Our target is a DUF2314 domain-containing protein, or possibly one domain of it: MTELPPGFRQIRLELAREKGHPEGARNFGYSFVAPLDESGHIDPALWAKHRDACRVLRFRPDEADESGHLVRRPGGSWAFRYDIHGSDDDEAGYRFGEEKFDVGEYVSIREDEDEIHTFRVVSVESLR

We start from this antibody Fv: VH: EVQLQQSGPELVKPGASVKMSCKASGYTKTKYHMHWVKQKPGQGLEWIGYINPKSGNSKYNEKFKGKATLTSDKSSSTAYMELSSLTSEDSAVYYCARQGSDYYWGQGTLVTVSA VL: DIVMTQSPATLSVTPGDRVSLSCRASQSVFLFMHWYRQKSHESPRLLIKYLSQLASGIPSRFSGSGSGSDFTLSINSVEPEDVGVYYCQNFFGDPYTFGSGTKLEIK

In silico complex, binder last:
Amino acid sequence: MTELPPGFRQIRLELAREKGHPEGARNFGYSFVAPLDESGHIDPALWAKHRDACRVLRFRPDEADESGHLVRRPGGSWAFRYDIHGSDDDEAGYRFGEEKFDVGEYVSIREDEDEIHTFRVVSVESLR
Amino acid sequence: EVQLQQSGPELVKPGASVKMSCKASGYTKTKYHMHWVKQKPGQGLEWIGYINPKSGNSKYNEKFKGKATLTSDKSSSTAYMELSSLTSEDSAVYYCARQGSDYYWGQGTLVTVSA
Amino acid sequence: DIVMTQSPATLSVTPGDRVSLSCRASQSVFLFMHWYRQKSHESPRLLIKYLSQLASGIPSRFSGSGSGSDFTLSINSVEPEDVGVYYCQNFFGDPYTFGSGTKLEIK
């Protein structure tokens, strides 16, 4: 038996309005799997037990899609790590803090050291 | 464009080992894994594992632990797979494939194990 | 292991037919699955990535759809060059696994 416990969701984020994207962008964002608690935050204990299932897809209009995993950083923030086995690229990954993942909420992600983008939570779907 | 050139066919005896290569050329600036896949004649595809060419770290399908050993040579952009203790069940075509925006596959290396 | 079950095993069609190939995962793989075509004497070629995205250079008559465990590859109007074996692949879970394939033939 390998089914994930209740609380796991598939979450889609799309770029919110910003300079250069006055209406946001539906093809610029992330889709990932994570356990959420009752408040809509990532549940670190369930994440730790099911790390391999916490997959992420990063999509951009003019770049190759990137897949990876959700990881937890020292200090309790989160990051998306590319599928680079044996490398600790959390520092180079896309990082965020304690965000609430409910439809309509906004999430800020540091994509490079010089840029933070805001994404809108567009869907939070149960696994069934 | 990335090209993956695999070493030529191998005819080997049971109990022996064989080491095959997969050389990448073209644009190869990538952190993506090199995968290996087995295909027995007239049959489907079976994932063996991957190796990260930058770090040298590898991951194996449990079925192939002890059978396959993946290594790489960063300076020559070449990945290697060694199969040990060969039996007739190891007779197959072995592909290398690199993940990226598109998957690039080598042409395959035919291994025939014959007494 | 996640088992990818493909049906039918063989599909014989006439050029111009609309066809659908099924792939069912033993558990959800979400969007972490691909479709490949392998023509005779060739390496596999990526057709559809991440459930529904058309790979570079693949004609628009190909499409992918489905949900987290039940997937369909569609060919709107089959052409003679579409003969080959079609594989779905899971890359969500360890190990990565392929379906057994659907062989597409022209009558």
């Amino acid at each position: 038996m390998t089914e994930l416990p209740p609380g796991f969701r598939q979450i889609r984020l799309e770029l919110a309005r910003e300079k250069g994207h006055p209406e946001g962008a539906r093809n610029f964002g992330y889709s990932f799997v994570a356990p959420l608690d009752e408040s809509g935050h990532i549940d670190p204990a369930l994440w730790a037990k099911h790390r391999d299932a916490c997959r992420v897809l990063r999509f951009r209009p003019d770049e190759a899609d990137e897949s990876g995993h959700l990881v937890r950083r020292p200090g309790g923030s989160w990051a998306f790590r590319y599928d680079i086995h044996g490398s600790d690229d959390d520092e180079a990954g896309y990082r965020f803090g304690e965000e609430k993942f409910d439809v309509g909420e906004y999430v800020s992600i540091r994509e490079d050291e010089d840029e933070i983008h805001t994404f809108r939570v567009v869907s939070v779907e149960s696994l069934r | 464009e990335v090209q993956l050139q695999q070493s030529g066919p191998e005819l080997v005896k049971p109990g022996a080992s064989v080491k095959m290569s997969c050389k990448a050329s073209g644009y190869t600036k990538t952190k993506y894994h090199m995968h290996w896949v087995k295909q027995k004649p007239g049959q489907g595809l079976e994932w063996i594992g991957y190796i990260n060419p930058k770090s040298g770290n590898s991951k194996y399908n449990e079925k192939f632990k002890g059978k396959a050993t993946l290594t790489s040579d960063k300076s020559s952009s070449t990945a290697y797979m060694e199969l040990s203790s060969l039996t007739s069940e190891d007779s197959a075509v072995y592909y290398c494939a690199r993940q990226g925006s598109d998957y690039y596959w080598g042409q395959g290396t035919l291994v025939t194990v014959s007494a | 292991d996640i088992v990818m079950t493909q049906s039918p095993a063989t599909l014989s069609v006439t050029p111009g037919d609309r066809v659908s190939l099924s792939c069912r995962a033993s558990q959800s793989v979400f969007l972490f699955m691909h479709w490949y075509r392998q023509k005779s004497h060739e390496s596999p070629r990526l057709l559809i990535k991440y459930l529904s995205q058309l790979a570079s250079g693949i004609p628009s008559r190909f499409s992918g759809s489905g949900s987290g465990s039940d997937f369909t590859l569609s060919i709107n109007s089959v052409e003679p060059e579409d003969v080959g074996v079609y594989y779905c692949q899971n890359f969500f879970g360890d190990p990565y696994t392929f379906g057994s394939g659907t062989k597409l033939e022209i009558k």

The site centers on the target's strands, at Gln10, Ser31 to Val33, Arg55 to Leu57, Glu66 and Ser67. Around them lie helical residues such as Ala53, Asp83, Ile84 and His85, and loop residues such as Ala64, Asp65 and Leu127. At the outset, the light chain lays aromatic rings across the strands, while the heavy chain mostly meets Asp83 to Gly86. Numbering runs sequentially along each chain, with no antibody scheme. Every structure and every change in binding here is computed, not measured.

The first step swaps heavy Asn52 to Tyr, heavy Ser58 to Ala and light Phe32 to Glu. Binding-wise, this variant is predicted to be severely impaired. Light Phe32, in CDR-L1, had rested on the target's Arg55, Val56 and Leu57, heavy Asn52 had grazed Ile84 and His85, and heavy Ser58 had no lasting contact. Now the antibody cannot be placed with confidence. Putting a charge on that largely hydrophobic patch is a plausible cause, but we cannot separate the swaps.

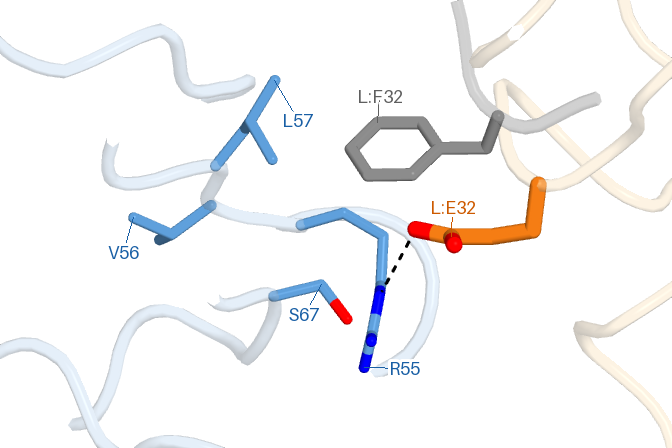
Light Phe32 to Glu beside target Arg55, Val56, Leu57 and Ser67, with the old side chain gray, the new one orange and the target's residues blue. Dashes in these pictures mark polar contacts in a single prediction; the text counts only contacts that most of the models share.

Next we take heavy Tyr32 to Asp and heavy Gln99 to Asn. Versus the running best, still our starting design, this variant is probably the stronger binder. Position 32, in CDR-H1, goes from brushing the target's Asp65 and Glu66 to brushing Ile84, and position 99, in CDR-H3, gives up a faint touch on Ser67. Elsewhere, heavy His33 settles against Asp83 and light Phe30 against Gln10, while light Leu31 leaves Leu57. The smaller side chains may let the loops seat differently. We keep both swaps.

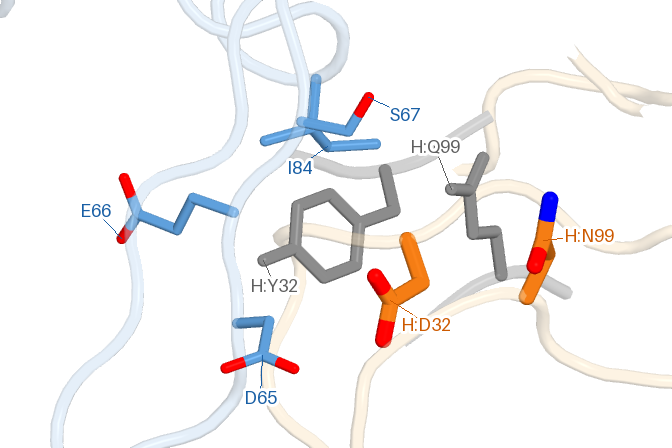
Heavy Tyr32 to Asp and heavy Gln99 to Asn, with target Asp65, Glu66, Ser67 and Ile84.

Now heavy His33 to Phe, together with light Leu31 to Phe. The pair is predicted to be favorable for binding. Heavy Phe33 keeps the contact with the target's Asp83 and adds Ile84. Light Phe31 lacks the leucine's backbone hydrogen bond to Gln10, but lies against Gln10 and Ser31 and reaches Leu57 as well. Heavy Asn52 also closes on Ile84, although heavy Ser101 eases off Ala64 and light Phe30 off Gln10. Both rings find a hydrophobic partner, which may explain the gain, and both carry forward.

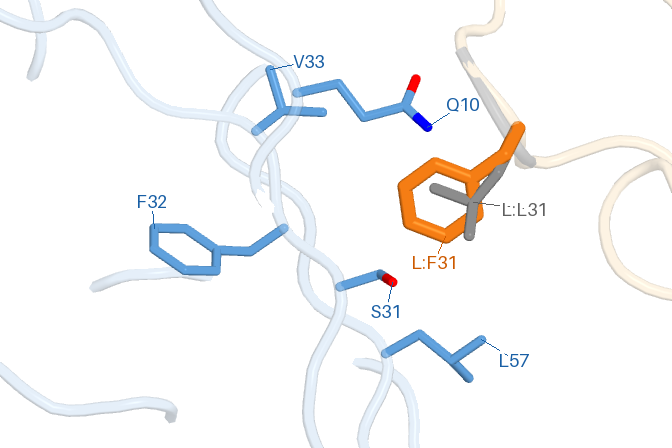
Light Leu31 to Phe, with target Gln10, Ser31, Phe32, Val33 and Leu57.

The next step combines heavy Asp32 to Phe, heavy Ser101 to Glu and light Asp94 to Ile. These swaps may render the binder, relative to the running best, less potent at binding the target in the model. Ser101, in CDR-H3, had skimmed the target's Glu63 and Ala64, and the glutamate lands close to Asp62, where like charges should repel. Heavy Phe32 only grazes Ala64, and light 94 stays out of contact. The pose shifts, costing heavy Phe33 its contact with Asp83, heavy Asn52 its hydrogen bond to the Ile84 backbone, and light Lys49 its salt bridge with Asp65.

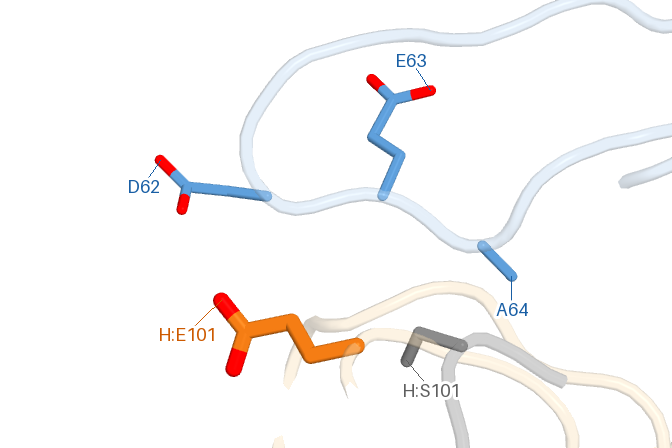
Heavy Ser101 to Glu, with target Asp62, Glu63 and Ala64.

Heavy Ser101 to Glu comes up again, now with heavy Ser58 to Thr. With the running best as reference, predicted affinity decreases. Position 58 has no steady contact either way. Glu101 only brushes the target's Glu63, and heavy Asn52 no longer presses on Ile84. The glutamate is common to this step and the previous one, so I suspect this acidic loop of the target disfavors another acid.

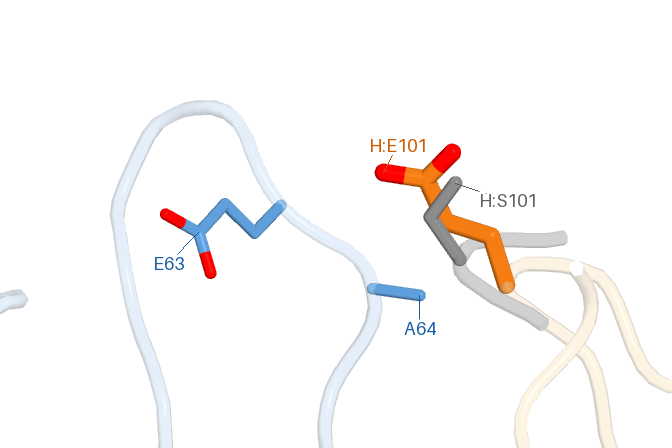
Heavy Ser101 to Glu, with target Glu63 and Ala64.

Then come heavy Asn52 to Asp and light Tyr50 to Phe. Binding-wise, the variant is modelled as badly impaired. Light Phe50, in CDR-L2, covers the target's Leu57 and Asp65 just as the tyrosine did. Heavy Asp52, in CDR-H2, still touches Ile84, but the hydrogen bond to its backbone is gone. An amide can donate a hydrogen bond and a carboxylate cannot, and the new charge is also near Asp83. That points toward position 52, though the missing tyrosine hydroxyl could contribute.

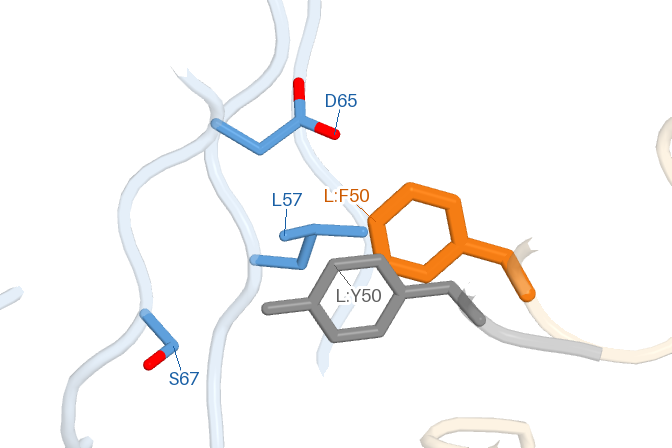
Light Tyr50 to Phe, with target Leu57, Asp65 and Ser67.

Now we swap heavy Thr30 to Asn, heavy Asn52 to Tyr and light Phe30 to Asp. Versus the running best, this is probably a much weaker binder. No reliable pose emerges, so we can only read what was removed. Heavy Thr30 had no steady partner, but heavy Asn52 bonded to the target's Ile84, and light Phe30 nestled among Leu4, Val33 and Leu127. A small charged side chain seems a poor match for that greasy cluster.

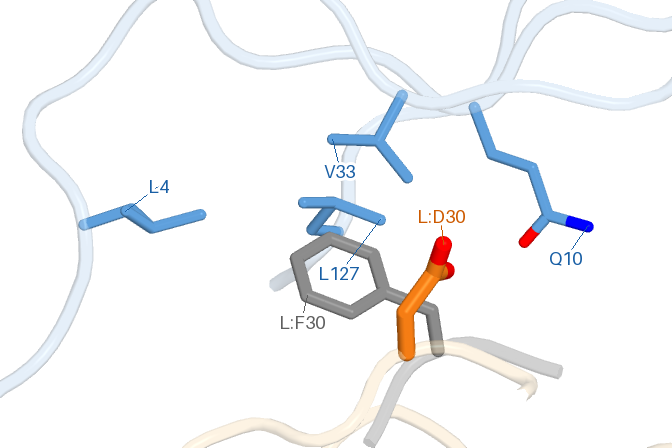
Light Phe30 to Asp, with target Leu4, Gln10, Val33 and Leu127.

Our next step is light Ser28 to Val with light Gly93 to Thr. Together they are computed to be favorable for binding. Neither old residue had a steady contact. Now Val28, in CDR-L1, meets the target's Leu127, and Thr93, in CDR-L3, rests on its Asp52, while light Tyr50 comes away from Asp65. These modest, branched side chains seem to extend the edges of the interface, and both join the running best.

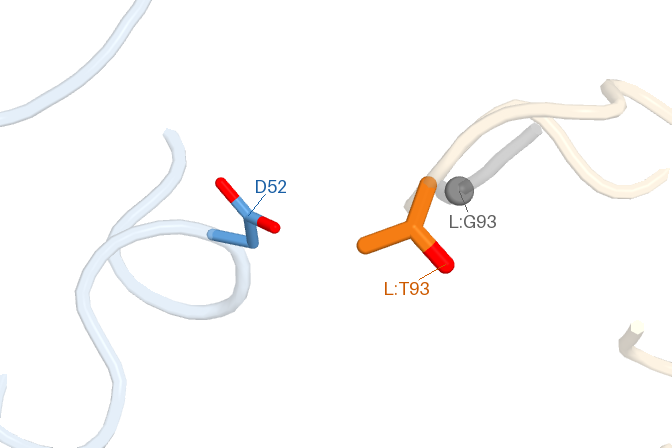
Light Gly93 to Thr, with target Asp52.

Consider heavy Asn52 to Met, heavy Ser101 to Asn and light Phe32 to Asp. This set may render the binder far less potent at binding the target, by prediction, than the running best. The old residues held the target at Ile84, at Ala64, and at Arg55 and Val56, respectively, and the variant has no trustworthy pose. You might expect an acid at light 32 to pair with Arg55, but neither variant carrying one shows it. Both also lack heavy Asn52, so the blame stays unassigned.

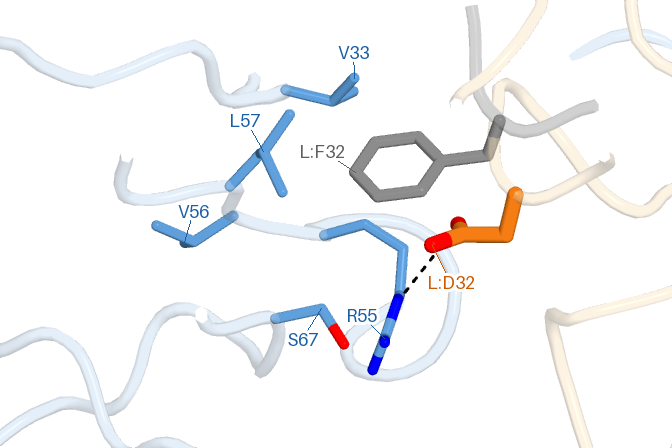
Light Phe32 to Asp, with target Val33, Arg55, Val56, Leu57 and Ser67.

We move to heavy Lys31 to Asn, heavy Phe33 to Met and light Val28 to Leu. Predicted affinity increases over the running best. Lys31 had only skimmed the target's Glu66 and Ile84, whereas Asn31 sits against Glu66 and hydrogen-bonds to it. Met33 keeps Asp83 and releases Ile84, which heavy Pro53 picks up. Light Leu28 merely grazes Leu127 and Arg128, while light Phe92 gains Val33. The new hydrogen bond is an attractive explanation, but it is not tested alone. All three swaps carry forward.

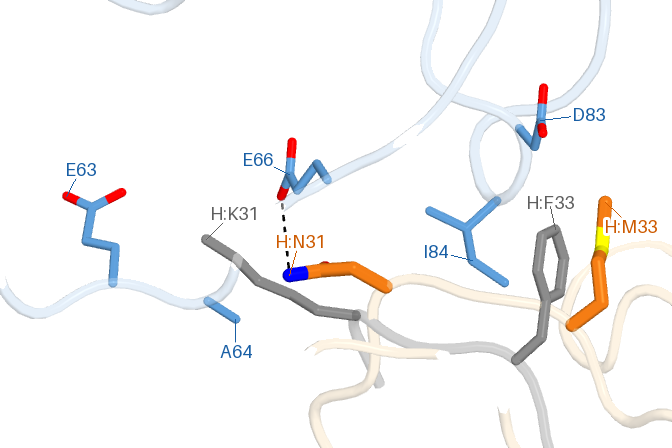
Heavy Phe33 to Met and heavy Lys31 to Asn, with target Glu63, Ala64, Glu66, Asp83 and Ile84.

Next are heavy Asn52 to Trp, light Leu28 to Arg and light Phe31 to Pro. Binding-wise, we get a large predicted impairment. Trp52 spreads over the target's Asp83, Ile84 and Gly86, without the backbone hydrogen bond. Arg28 leans on Leu127, but Pro31 hardly reaches Gln10 and Leu57, which the ring had covered. The pose shifts. Light Phe32 and Tyr50 gain contacts, while heavy Asn31, Pro53 and Ser101 lose their hold on Glu66, Ile84 and Ala64. The added bulk apparently does not repay those losses.

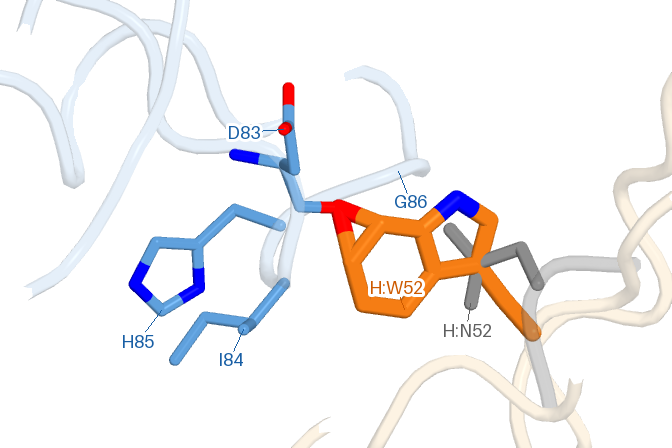
Heavy Asn52 to Trp, with target Asp83, Ile84, His85 and Gly86.

Now take heavy Asp32 to Met, light Phe31 to Leu and light Phe32 to Ala. Versus the running best, this variant is probably far weaker, and the model cannot settle on a pose. Heavy Asp32 had only brushed the target's Ser67 and Ile84, but the light-chain rings had spanned Gln10, Ser31 and Arg55 to Leu57. Heavy Asn52 is intact this time, and earlier designs docked with leucine at light 31, so my suspicion falls mainly on losing light Phe32.

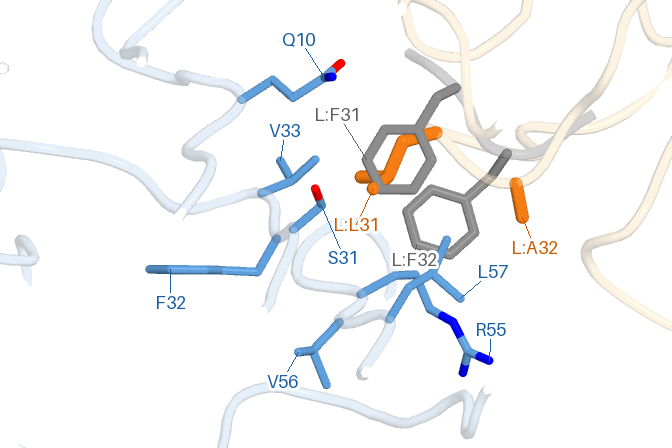
Light Phe31 to Leu and light Phe32 to Ala, with target Gln10, Ser31, Phe32, Val33, Arg55, Val56 and Leu57.

The following step pairs light Leu28 to Ser with light Phe91 to Leu. The combination is predicted to be unfavorable for binding. Ser28 still grazes the target's Leu127, though not Arg128, and Leu91 preserves the backbone hydrogen bond to Arg55. Farther off, heavy Asn31 loses its bond to Glu66, and light Phe92 leaves Val33. The local contacts explain little; perhaps the ring at 91 helps brace the loops.

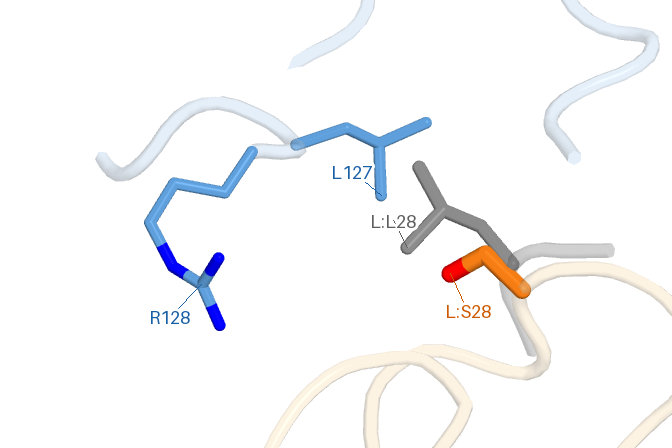
Light Leu28 to Ser, with target Leu127 and Arg128.

Then we try heavy Ser101 to Tyr and light Lys49 to Arg. These may leave the binder about as potent at binding the target as the running best, as modelled. Tyr101 lies on the target's Asp62 and Glu63, where the serine lay on Ala64. Arg49, a framework residue, keeps the salt bridge with Asp65, and light Phe92 loses Val33. There seems to be room at 101 for a large neutral residue, but with no clear gain, the running best stands.

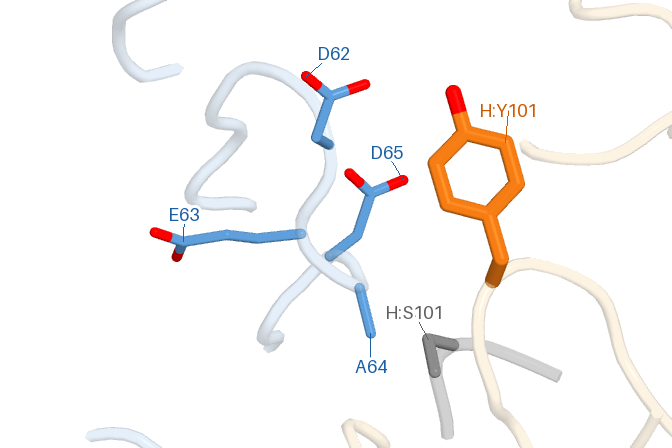
Heavy Ser101 to Tyr, with target Asp62, Glu63, Ala64 and Asp65.

The best design overall therefore carries heavy Lys31 to Asn, Tyr32 to Asp, His33 to Met and Gln99 to Asn, with light Ser28 to Leu, Leu31 to Phe and Gly93 to Thr. Its interface is confidently modelled, and it is predicted to bind far better than the start.

Here is its sequence: VH: EVQLQQSGPELVKPGASVKMSCKASGYTKTNDMMHWVKQKPGQGLEWIGYINPKSGNSKYNEKFKGKATLTSDKSSSTAYMELSSLTSEDSAVYYCARNGSDYYWGQGTLVTVSA VL: DIVMTQSPATLSVTPGDRVSLSCRASQLVFFFMHWYRQKSHESPRLLIKYLSQLASGIPSRFSGSGSGSDFTLSINSVEPEDVGVYYCQNFFTDPYTFGSGTKLEIK

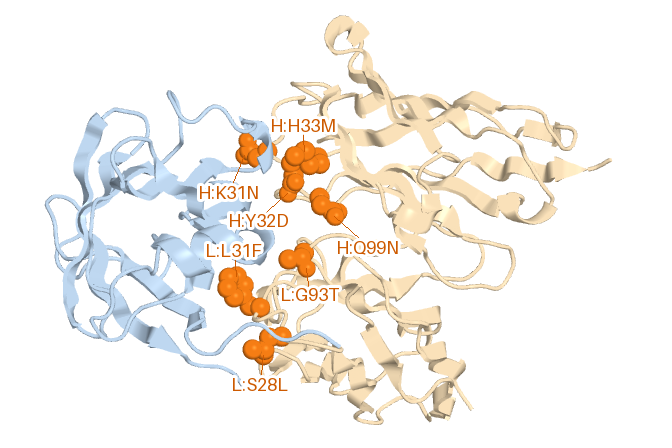
The whole final complex, with the target pale blue, the binder pale orange and the side chains that differ from the start as orange spheres.

So what does this target want? Remembering that these swaps always came in groups, the predictions favor an aromatic light-chain surface over its strands: Phe30 on Leu4, Val33 and Leu127, Phe31 on Gln10, Ser31 and Leu57, Phe32 on Arg55 and Val56, and Tyr50 on Leu57. Light Phe91 and Phe92 add backbone hydrogen bonds to Arg55. At the edges, they favor an aliphatic residue at light 28, threonine at light 93, and a positive charge at light 49 facing Asp65.

On the heavy chain, they favor small amides, Asn31 for Glu66 and Asn52 for the Ile84 backbone, with methionine or phenylalanine at 33 against Asp83. Every variant that replaces heavy Asn52 or light Phe32 is predicted to bind far worse. The models argue for keeping both, and for avoiding acids at light 30 and 32, proline at light 31, and glutamate at heavy 101 beside the target's acidic loop.